Side-chain replacements in a minibinder against a bacterial DUF192 domain-containing protein

The target is a DUF192 domain-containing protein from bacteria.

Target sequence: MVGTSGDYLVAFNRSRQREIAAKVLKAEDYQSRSQGLLGKGAMDPQEGLWIIPCPMIHTFFMKFAIDVLFLNRDLKVVRVMENLRPWRLSPWVFKAHSVLELAAGTVGGLTCVGDQIEIR

Starting binder sequence: MLSDEDIENLVSRILSAAGSNSASAREKLVEAFEEQRRIYEEMGDDDTADQLRRLLAKIEARLR

This is the structural model for those sequences.
Amino acid sequence: MVGTSGDYLVAFNRSRQREIAAKVLKAEDYQSRSQGLLGKGAMDPQEGLWIIPCPMIHTFFMKFAIDVLFLNRDLKVVRVMENLRPWRLSPWVFKAHSVLELAAGTVGGLTCVGDQIEIR
Amino acid sequence: MLSDEDIENLVSRILSAAGSNSASAREKLVEAFEEQRRIYEEMGDDDTADQLRRLLAKIEARLR
């Protein structure tokens, strides 16, 4: 299982002074990074999955689209993918160290490349 | 560039998601890889296309 109860993080866009998602789980061990969002039927607007390290993502066998922020080591956005549909592979983003996966529509054109993210 | 370890881990995760029991699902996966590699090449994203080529080679080796 990707998430555990009780340890949600909040993703906040410092550049825009806007909360991105309040129910973010961190996936940093091999099993959680491998599981990702597989098996989920949907994703609530407040949910997020921060996968670290993450060189590239895929959506094979997923059941819903997601928004993705690719983040460098300083948590600055280096690539945005909105509405990444199932059965896709992301580009390889050499500047990225981690990704933040969000419910489709969460980015909504409001978080852009260069924005500074905080995940606390 | 993805390290050799990163490539192997990603291949293992993708094939695990496909399941060990369905040759048809694996064939669809390979076809999707090839389609998206071509798309990235046409877009000029040679770095992504190269990583997809490396991933596909590993997937095909495991399917033998």

All structures are computed rather than measured, as is every judgment that a replacement strengthens, weakens or maintains binding.

The first mutant, Ser20→Ala, is predicted to be neutral. It removes a hydroxyl group from a binder loop. The model cannot place the binder reliably on the target with either residue, so there are no contacts to compare, and the starting sequence remains the baseline.

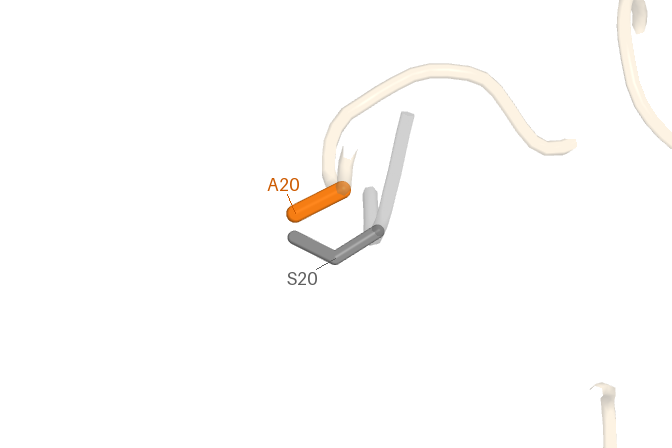
Ser20→Ala, with no target residue near enough to draw; close-ups show the old side chain in gray, the new one in orange and target residues in blue. Here and below, any dashes link polar atoms that lie close in one sampled model; a bond that most other predictions lack is treated as absent in the text.

With Arg13→Leu, in the binder's first helix, the modelled interaction gets weaker. A long, positively charged side chain gives way to a branched hydrophobic one. The binding mode is uncertain before and after, leaving the decline unexplained, and Arg13 is kept.

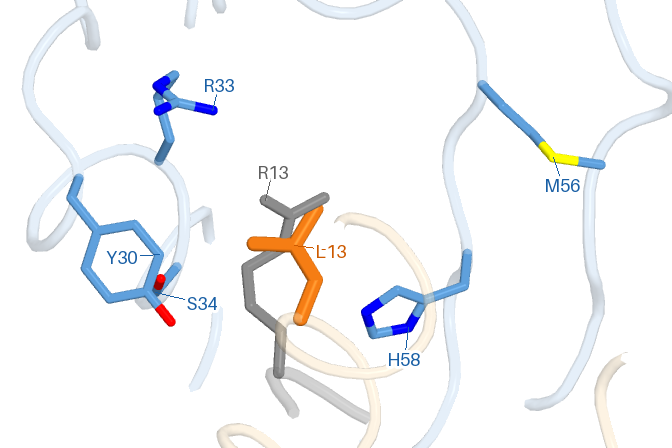
Arg13→Leu with target Tyr30, Arg33, Ser34, Met56 and His58.

The mutant combining Arg13→Ala and Asp47→Ala is inferior by the score. It strips a positive charge from the first helix and a negative one from the third. No dependable complex emerges, and the effects of the replacements cannot be separated. Neither is retained.

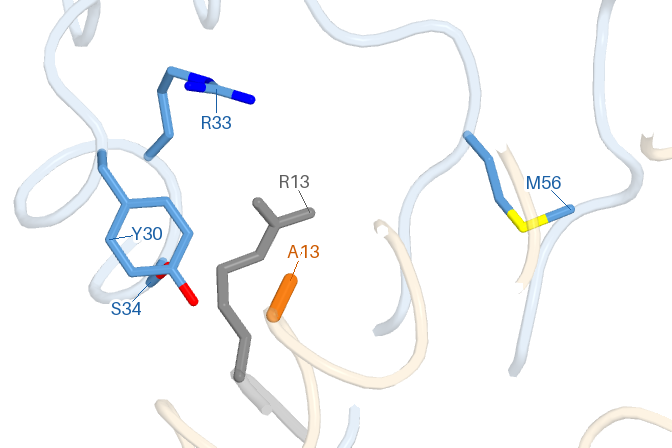
Arg13→Ala with target Tyr30, Arg33, Ser34 and Met56.

Leu2→Tyr is predicted to be deleterious. It puts a larger, aromatic side chain with a polar tip in the binder's N-terminal loop. The binder's placement remains unresolved, so contacts offer no explanation, and the baseline is unchanged.

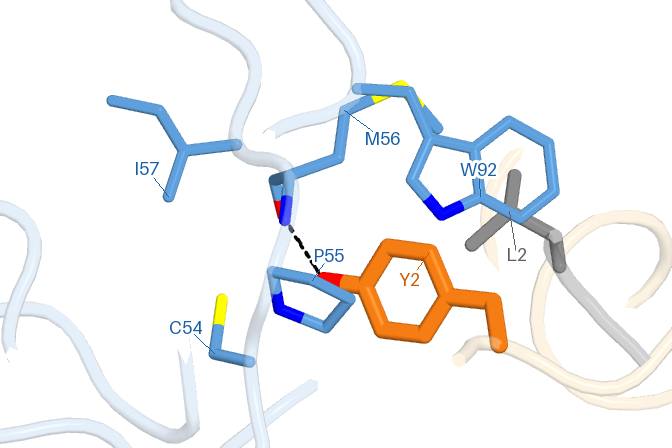
Leu2→Tyr with target Cys54, Pro55, Met56, Ile57 and Trp92.

Asn9→Asp makes the modelled interaction stronger. Whereas the Asn9 design has no well-defined position on the target, the mutant does, with Asp9 in the first helix forming a salt bridge to target Arg33. Asparagine and aspartate are nearly the same shape, so the gain probably comes from the new negative charge opposite the arginine. This mutant becomes the baseline.

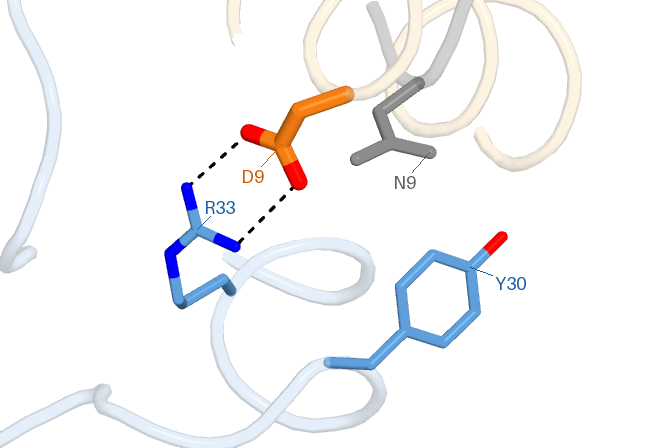
Asn9→Asp with target Tyr30 and Arg33.

The replacement Leu2→Met is predicted to be beneficial and is carried forward. Leu2 rests against target Pro55 and Trp92, while Met2 keeps Trp92 and exchanges Pro55 for Met56. A flexible, unbranched chain may fit this nonpolar patch better than leucine does. Size alone seems unlikely to be the reason, since the bulkier tyrosine fared poorly, although in a different background.

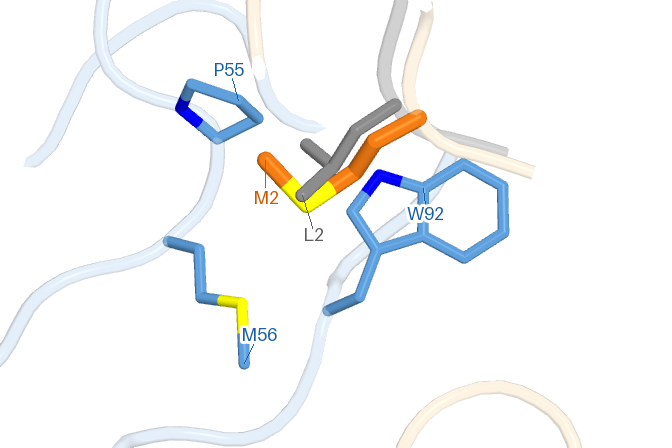
Leu2→Met with target Pro55, Met56 and Trp92.

Gln36→Met, in the second helix, is far inferior by the score. The baseline's Gln36 hydrogen-bonds to the backbone of target Trp87 and Leu89 and lies against Arg88. With methionine, the model no longer settles on a binding mode. Methionine has a similar reach but lacks the amide, which suggests that polar bonds to this target loop help hold the binder in place. The replacement is dropped.

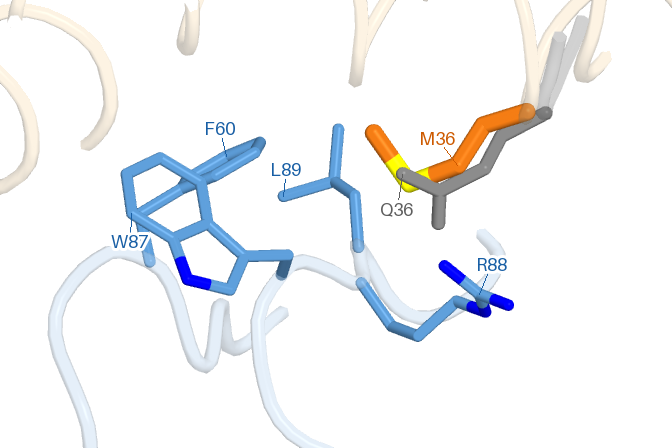
Gln36→Met with target Phe60, Trp87, Arg88 and Leu89.

With Arg13→Gly, the modelled interaction becomes much weaker. Binder Arg13 packs against target Ser34 and sits close to the like charge of target Arg33. Removing it might be expected to relieve repulsion, yet the complex becomes uncertain. Glycine offers no side-chain packing and tends to destabilize helices, but leucine, which suits helices well, was also unfavorable here. Arginine's long reach may therefore be worth its electrostatic cost, and it stays.

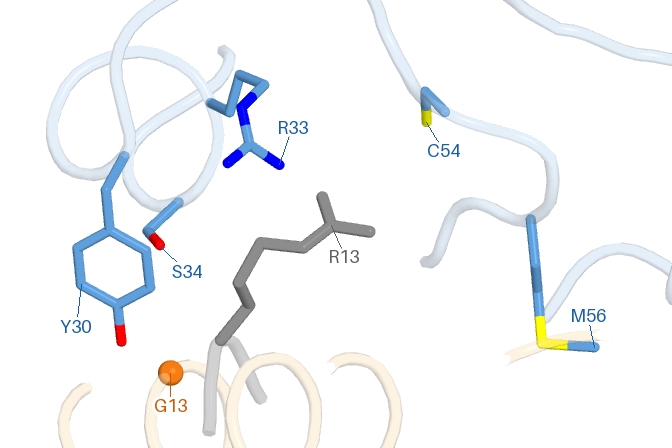
Arg13→Gly with target Tyr30, Arg33, Ser34, Cys54 and Met56.

Together, Phe33→Leu and Thr48→Ile are predicted to be strongly deleterious. In the baseline, Phe33 of the second helix contacts target Phe60 and Leu89, while Thr48 of the third touches target Pro91 and hydrogen-bonds to the backbone of Trp92. The mutant cannot be positioned with confidence. Loss of the aromatic ring, the hydroxyl or both could be responsible, and both replacements are discarded.

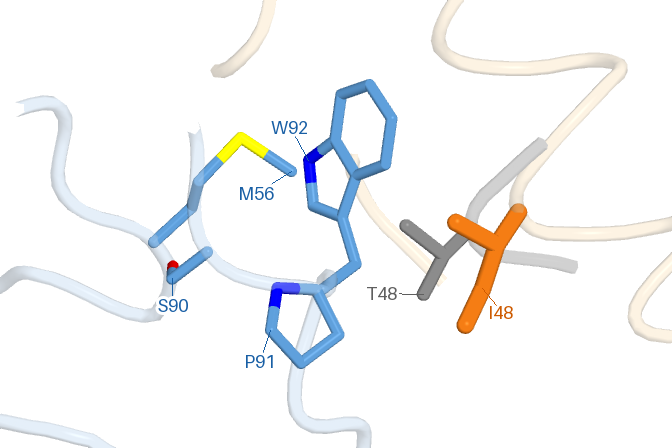
Thr48→Ile with target Met56, Ser90, Pro91 and Trp92.

Gln36→Glu weakens the modelled interaction. Glu36 keeps the hydrogen bond to the backbone of target Leu89, packs against Arg88 and Leu89, and adds a salt bridge to Arg88. Binder Tyr40 also comes to touch target Ser90. However, the bond to the Trp87 backbone disappears, perhaps because a carboxylate cannot donate a hydrogen bond as an amide can. The new contacts apparently do not compensate in this background, and the baseline keeps Gln36.

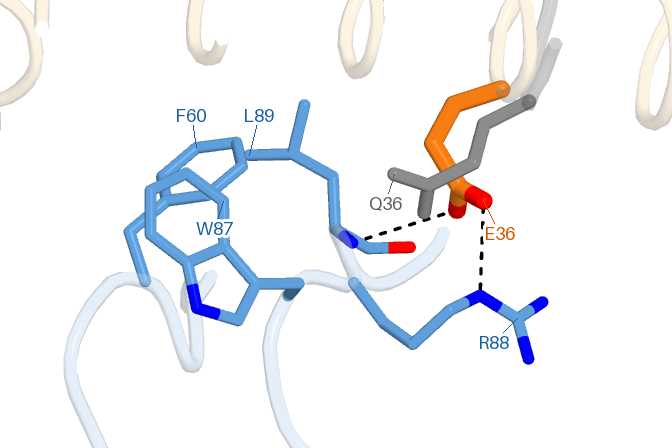
Gln36→Glu with target Phe60, Trp87, Arg88 and Leu89.

The mutant carrying Phe33→Tyr and Gln36→Asn scores as far inferior. Binder Phe33 had packed against target Phe60 and Leu89, and Gln36 had bonded to the target backbone, but now no reliable arrangement is found. The added hydroxyl may be ill suited to nonpolar neighbors, or the shorter amide may fall short of the backbone. These possibilities are not distinguished, and the mutant is set aside.

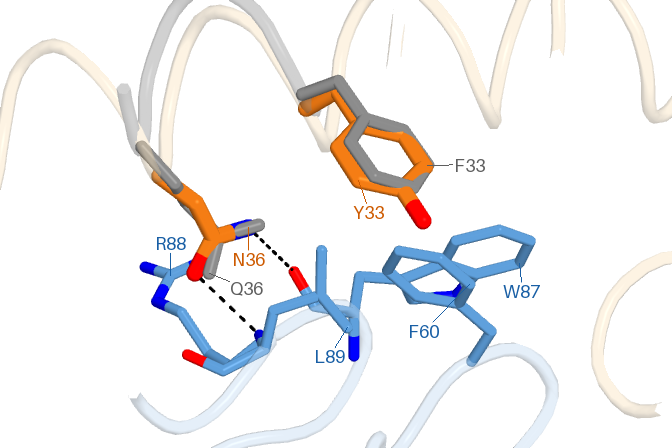
Gln36→Asn and Phe33→Tyr with target Phe60, Trp87, Arg88 and Leu89.

Leu10→Phe with Leu52→Ala is superior by the score, and both enter the baseline. In the first helix, Leu10 contacts only target Met56, whereas Phe10 extends across Met56, Ile57, His58 and Leu89. In the third helix, Leu52 packs against Met56 and Leu89, whereas Ala52 only grazes Leu89. The ring plausibly takes over space vacated by Leu52, though neither replacement is tested alone.

The surrounding interface shifts as well. Binder Arg13 gains contact with target Tyr30, and binder Ala32 with target Trp87. Binder Ala17 leaves target Phe61, binder Asp47 leaves target Trp92, and Gln36 loses its hydrogen bond to the Trp87 backbone.

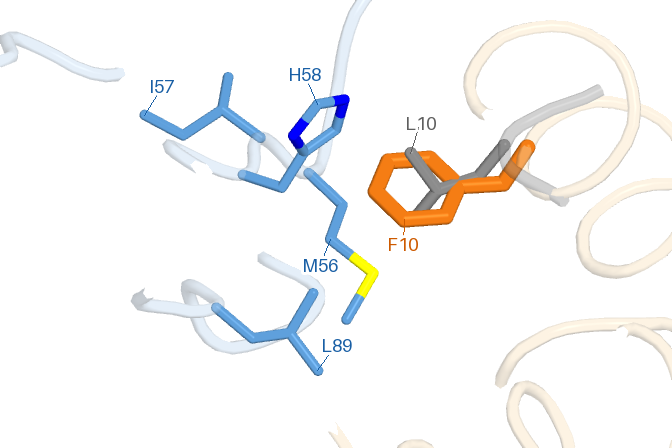
Leu10→Phe with target Met56, Ile57, His58 and Leu89.

Phe10→Tyr with Ala25→Ile makes the modelled interaction much weaker. Tyr10 still lies against target Met56, Ile57 and His58 and now hydrogen-bonds to their backbone, but it loses Leu89. In the second helix, Ile25 packs against target Phe61, which Ala25 only brushes. The added contacts do not account for the decline. Burying a hydroxyl may be costly, or isoleucine may crowd Phe61, and neither replacement is kept.

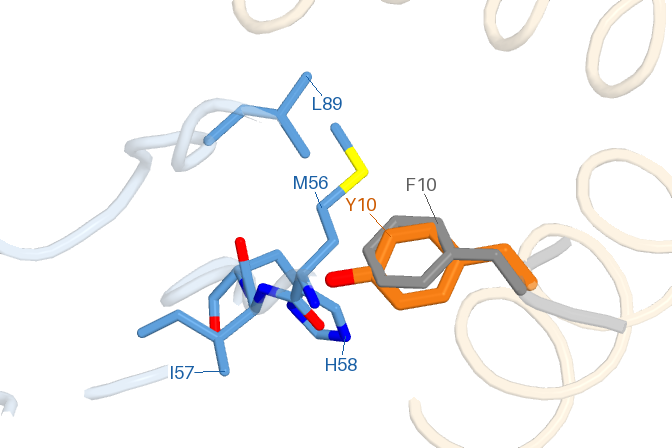
Phe10→Tyr with target Met56, Ile57, His58 and Leu89.

The combination of Ala18→Gln and Gln36→Glu is predicted to be beneficial and becomes the baseline. Ala18, in a binder loop, touches target Phe61, while Gln18 has no persistent partner on the target. Glu36 preserves the packing against target Arg88 and Leu89 and the bond to the Leu89 backbone, and adds contact with Phe60 and a salt bridge to Arg88.

Glutamate alone was unfavorable earlier, when it cost the bond to Trp87. That bond is already absent from the design it enters here, so the salt bridge may now come at less expense. Gln18 could also contribute indirectly, and the gain cannot be assigned to either replacement.

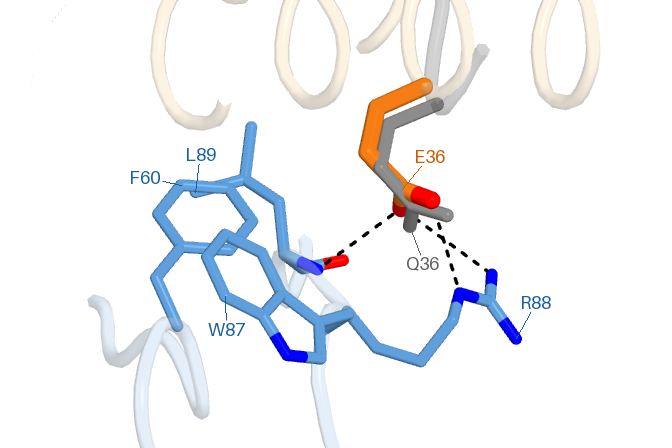
Gln36→Glu with target Phe60, Trp87, Arg88 and Leu89.

Ala17→Met with Ala52→Thr is predicted to be markedly deleterious. Ala17, in the binder loop, lightly touches target Ser34, Gln35 and Leu38, whereas Met17 packs against Leu38, His58 and Phe61. Thr52 makes fuller contact with target Leu89 than alanine does. Meanwhile, binder Ile14 gains target Phe60 and Glu36 loses it. The larger side chains may disturb the fit, and threonine is less favorable in a helix, but the contacts do not identify a cause. Both alanines remain.

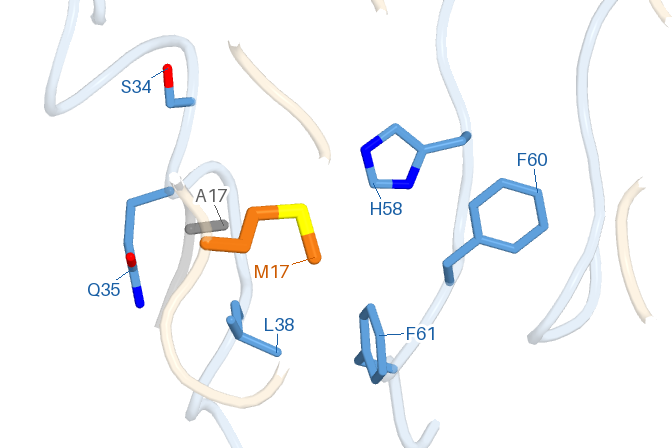
Ala17→Met with target Ser34, Gln35, Leu38, His58, Phe60 and Phe61.

Under Glu36→His, the modelled interaction gets far weaker. His36 touches target Leu89 and Ser90, but loses glutamate's salt bridge to Arg88, its bond to the Leu89 backbone and its packing against Phe60 and Arg88. Farther away, binder Asp9 and Arg13 both disengage from target Arg33, binder Leu29 moves from target Phe61 to Trp87, and binder Ile14 meets target Phe60. This suggests that the binder shifts once its polar anchor at position 36 is gone. Glu36 is retained.

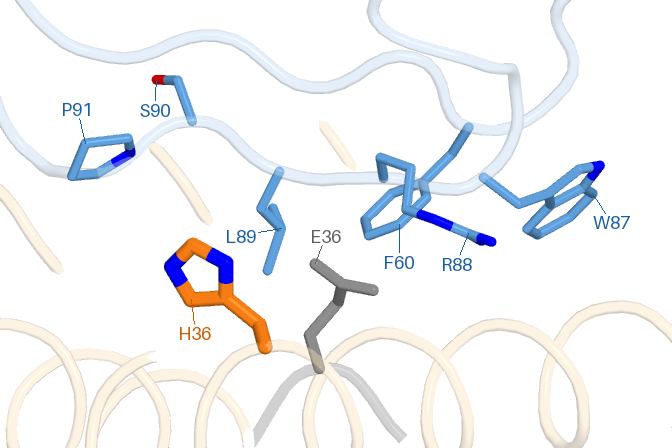
Glu36→His with target Phe60, Trp87, Arg88, Leu89, Ser90 and Pro91.

The best design overall carries Leu2→Met, Asn9→Asp, Leu10→Phe, Ala18→Gln, Gln36→Glu and Leu52→Ala. It is far superior to the starting binder by the score, and its interface is predicted with confidence.

Final binder sequence: MMSDEDIEDFVSRILSAQGSNSASAREKLVEAFEEERRIYEEMGDDDTADQARRLLAKIEARLR

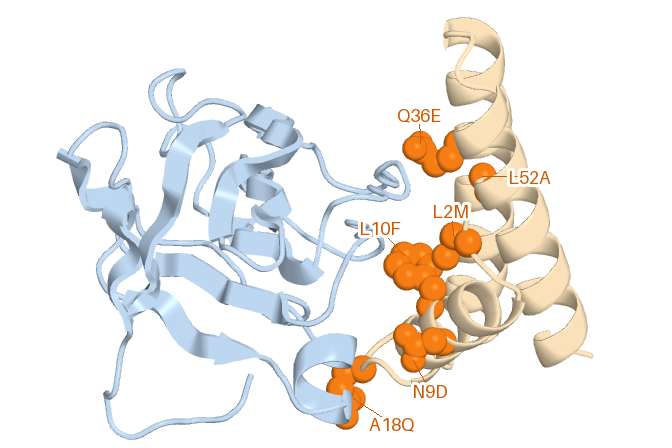
The final complex, with the target in pale blue, the binder in pale orange and side chains that differ from the start as orange spheres.

For this target, the predictions favor a largely hydrophobic interface with polar anchors. Binder Phe10 covers target Met56, Ile57, His58 and Leu89, accompanied by a small residue at binder position 52. Binder Leu29, Ala32 and Phe33 meet the patch formed by target Phe60, Phe61, Trp87 and Leu89. A flexible Met2 suits target Met56 and Trp92, and binder Tyr40 and Thr48 flank target Pro91.

The favored anchors are an aspartate at binder position 9, opposite target Arg33, and a glutamine or glutamate at position 36 that can hydrogen-bond to the target Leu89 backbone. Glutamate, preferred in the final background alongside Gln18, also pairs with target Arg88. Binder Arg13, lying against target Tyr30, Arg33 and Ser34, is best kept despite its charge.

The predictions argue against methionine or histidine at binder position 36, leucine or glycine at 13, and tyrosine at 2. With less certainty, because these were tested only in pairs, they also discourage tyrosine at 10, changing Phe33 or Thr48, shortening residue 36, and enlarging the alanines at 17, 25 and 52. Added contacts alone do not ensure stronger predicted binding.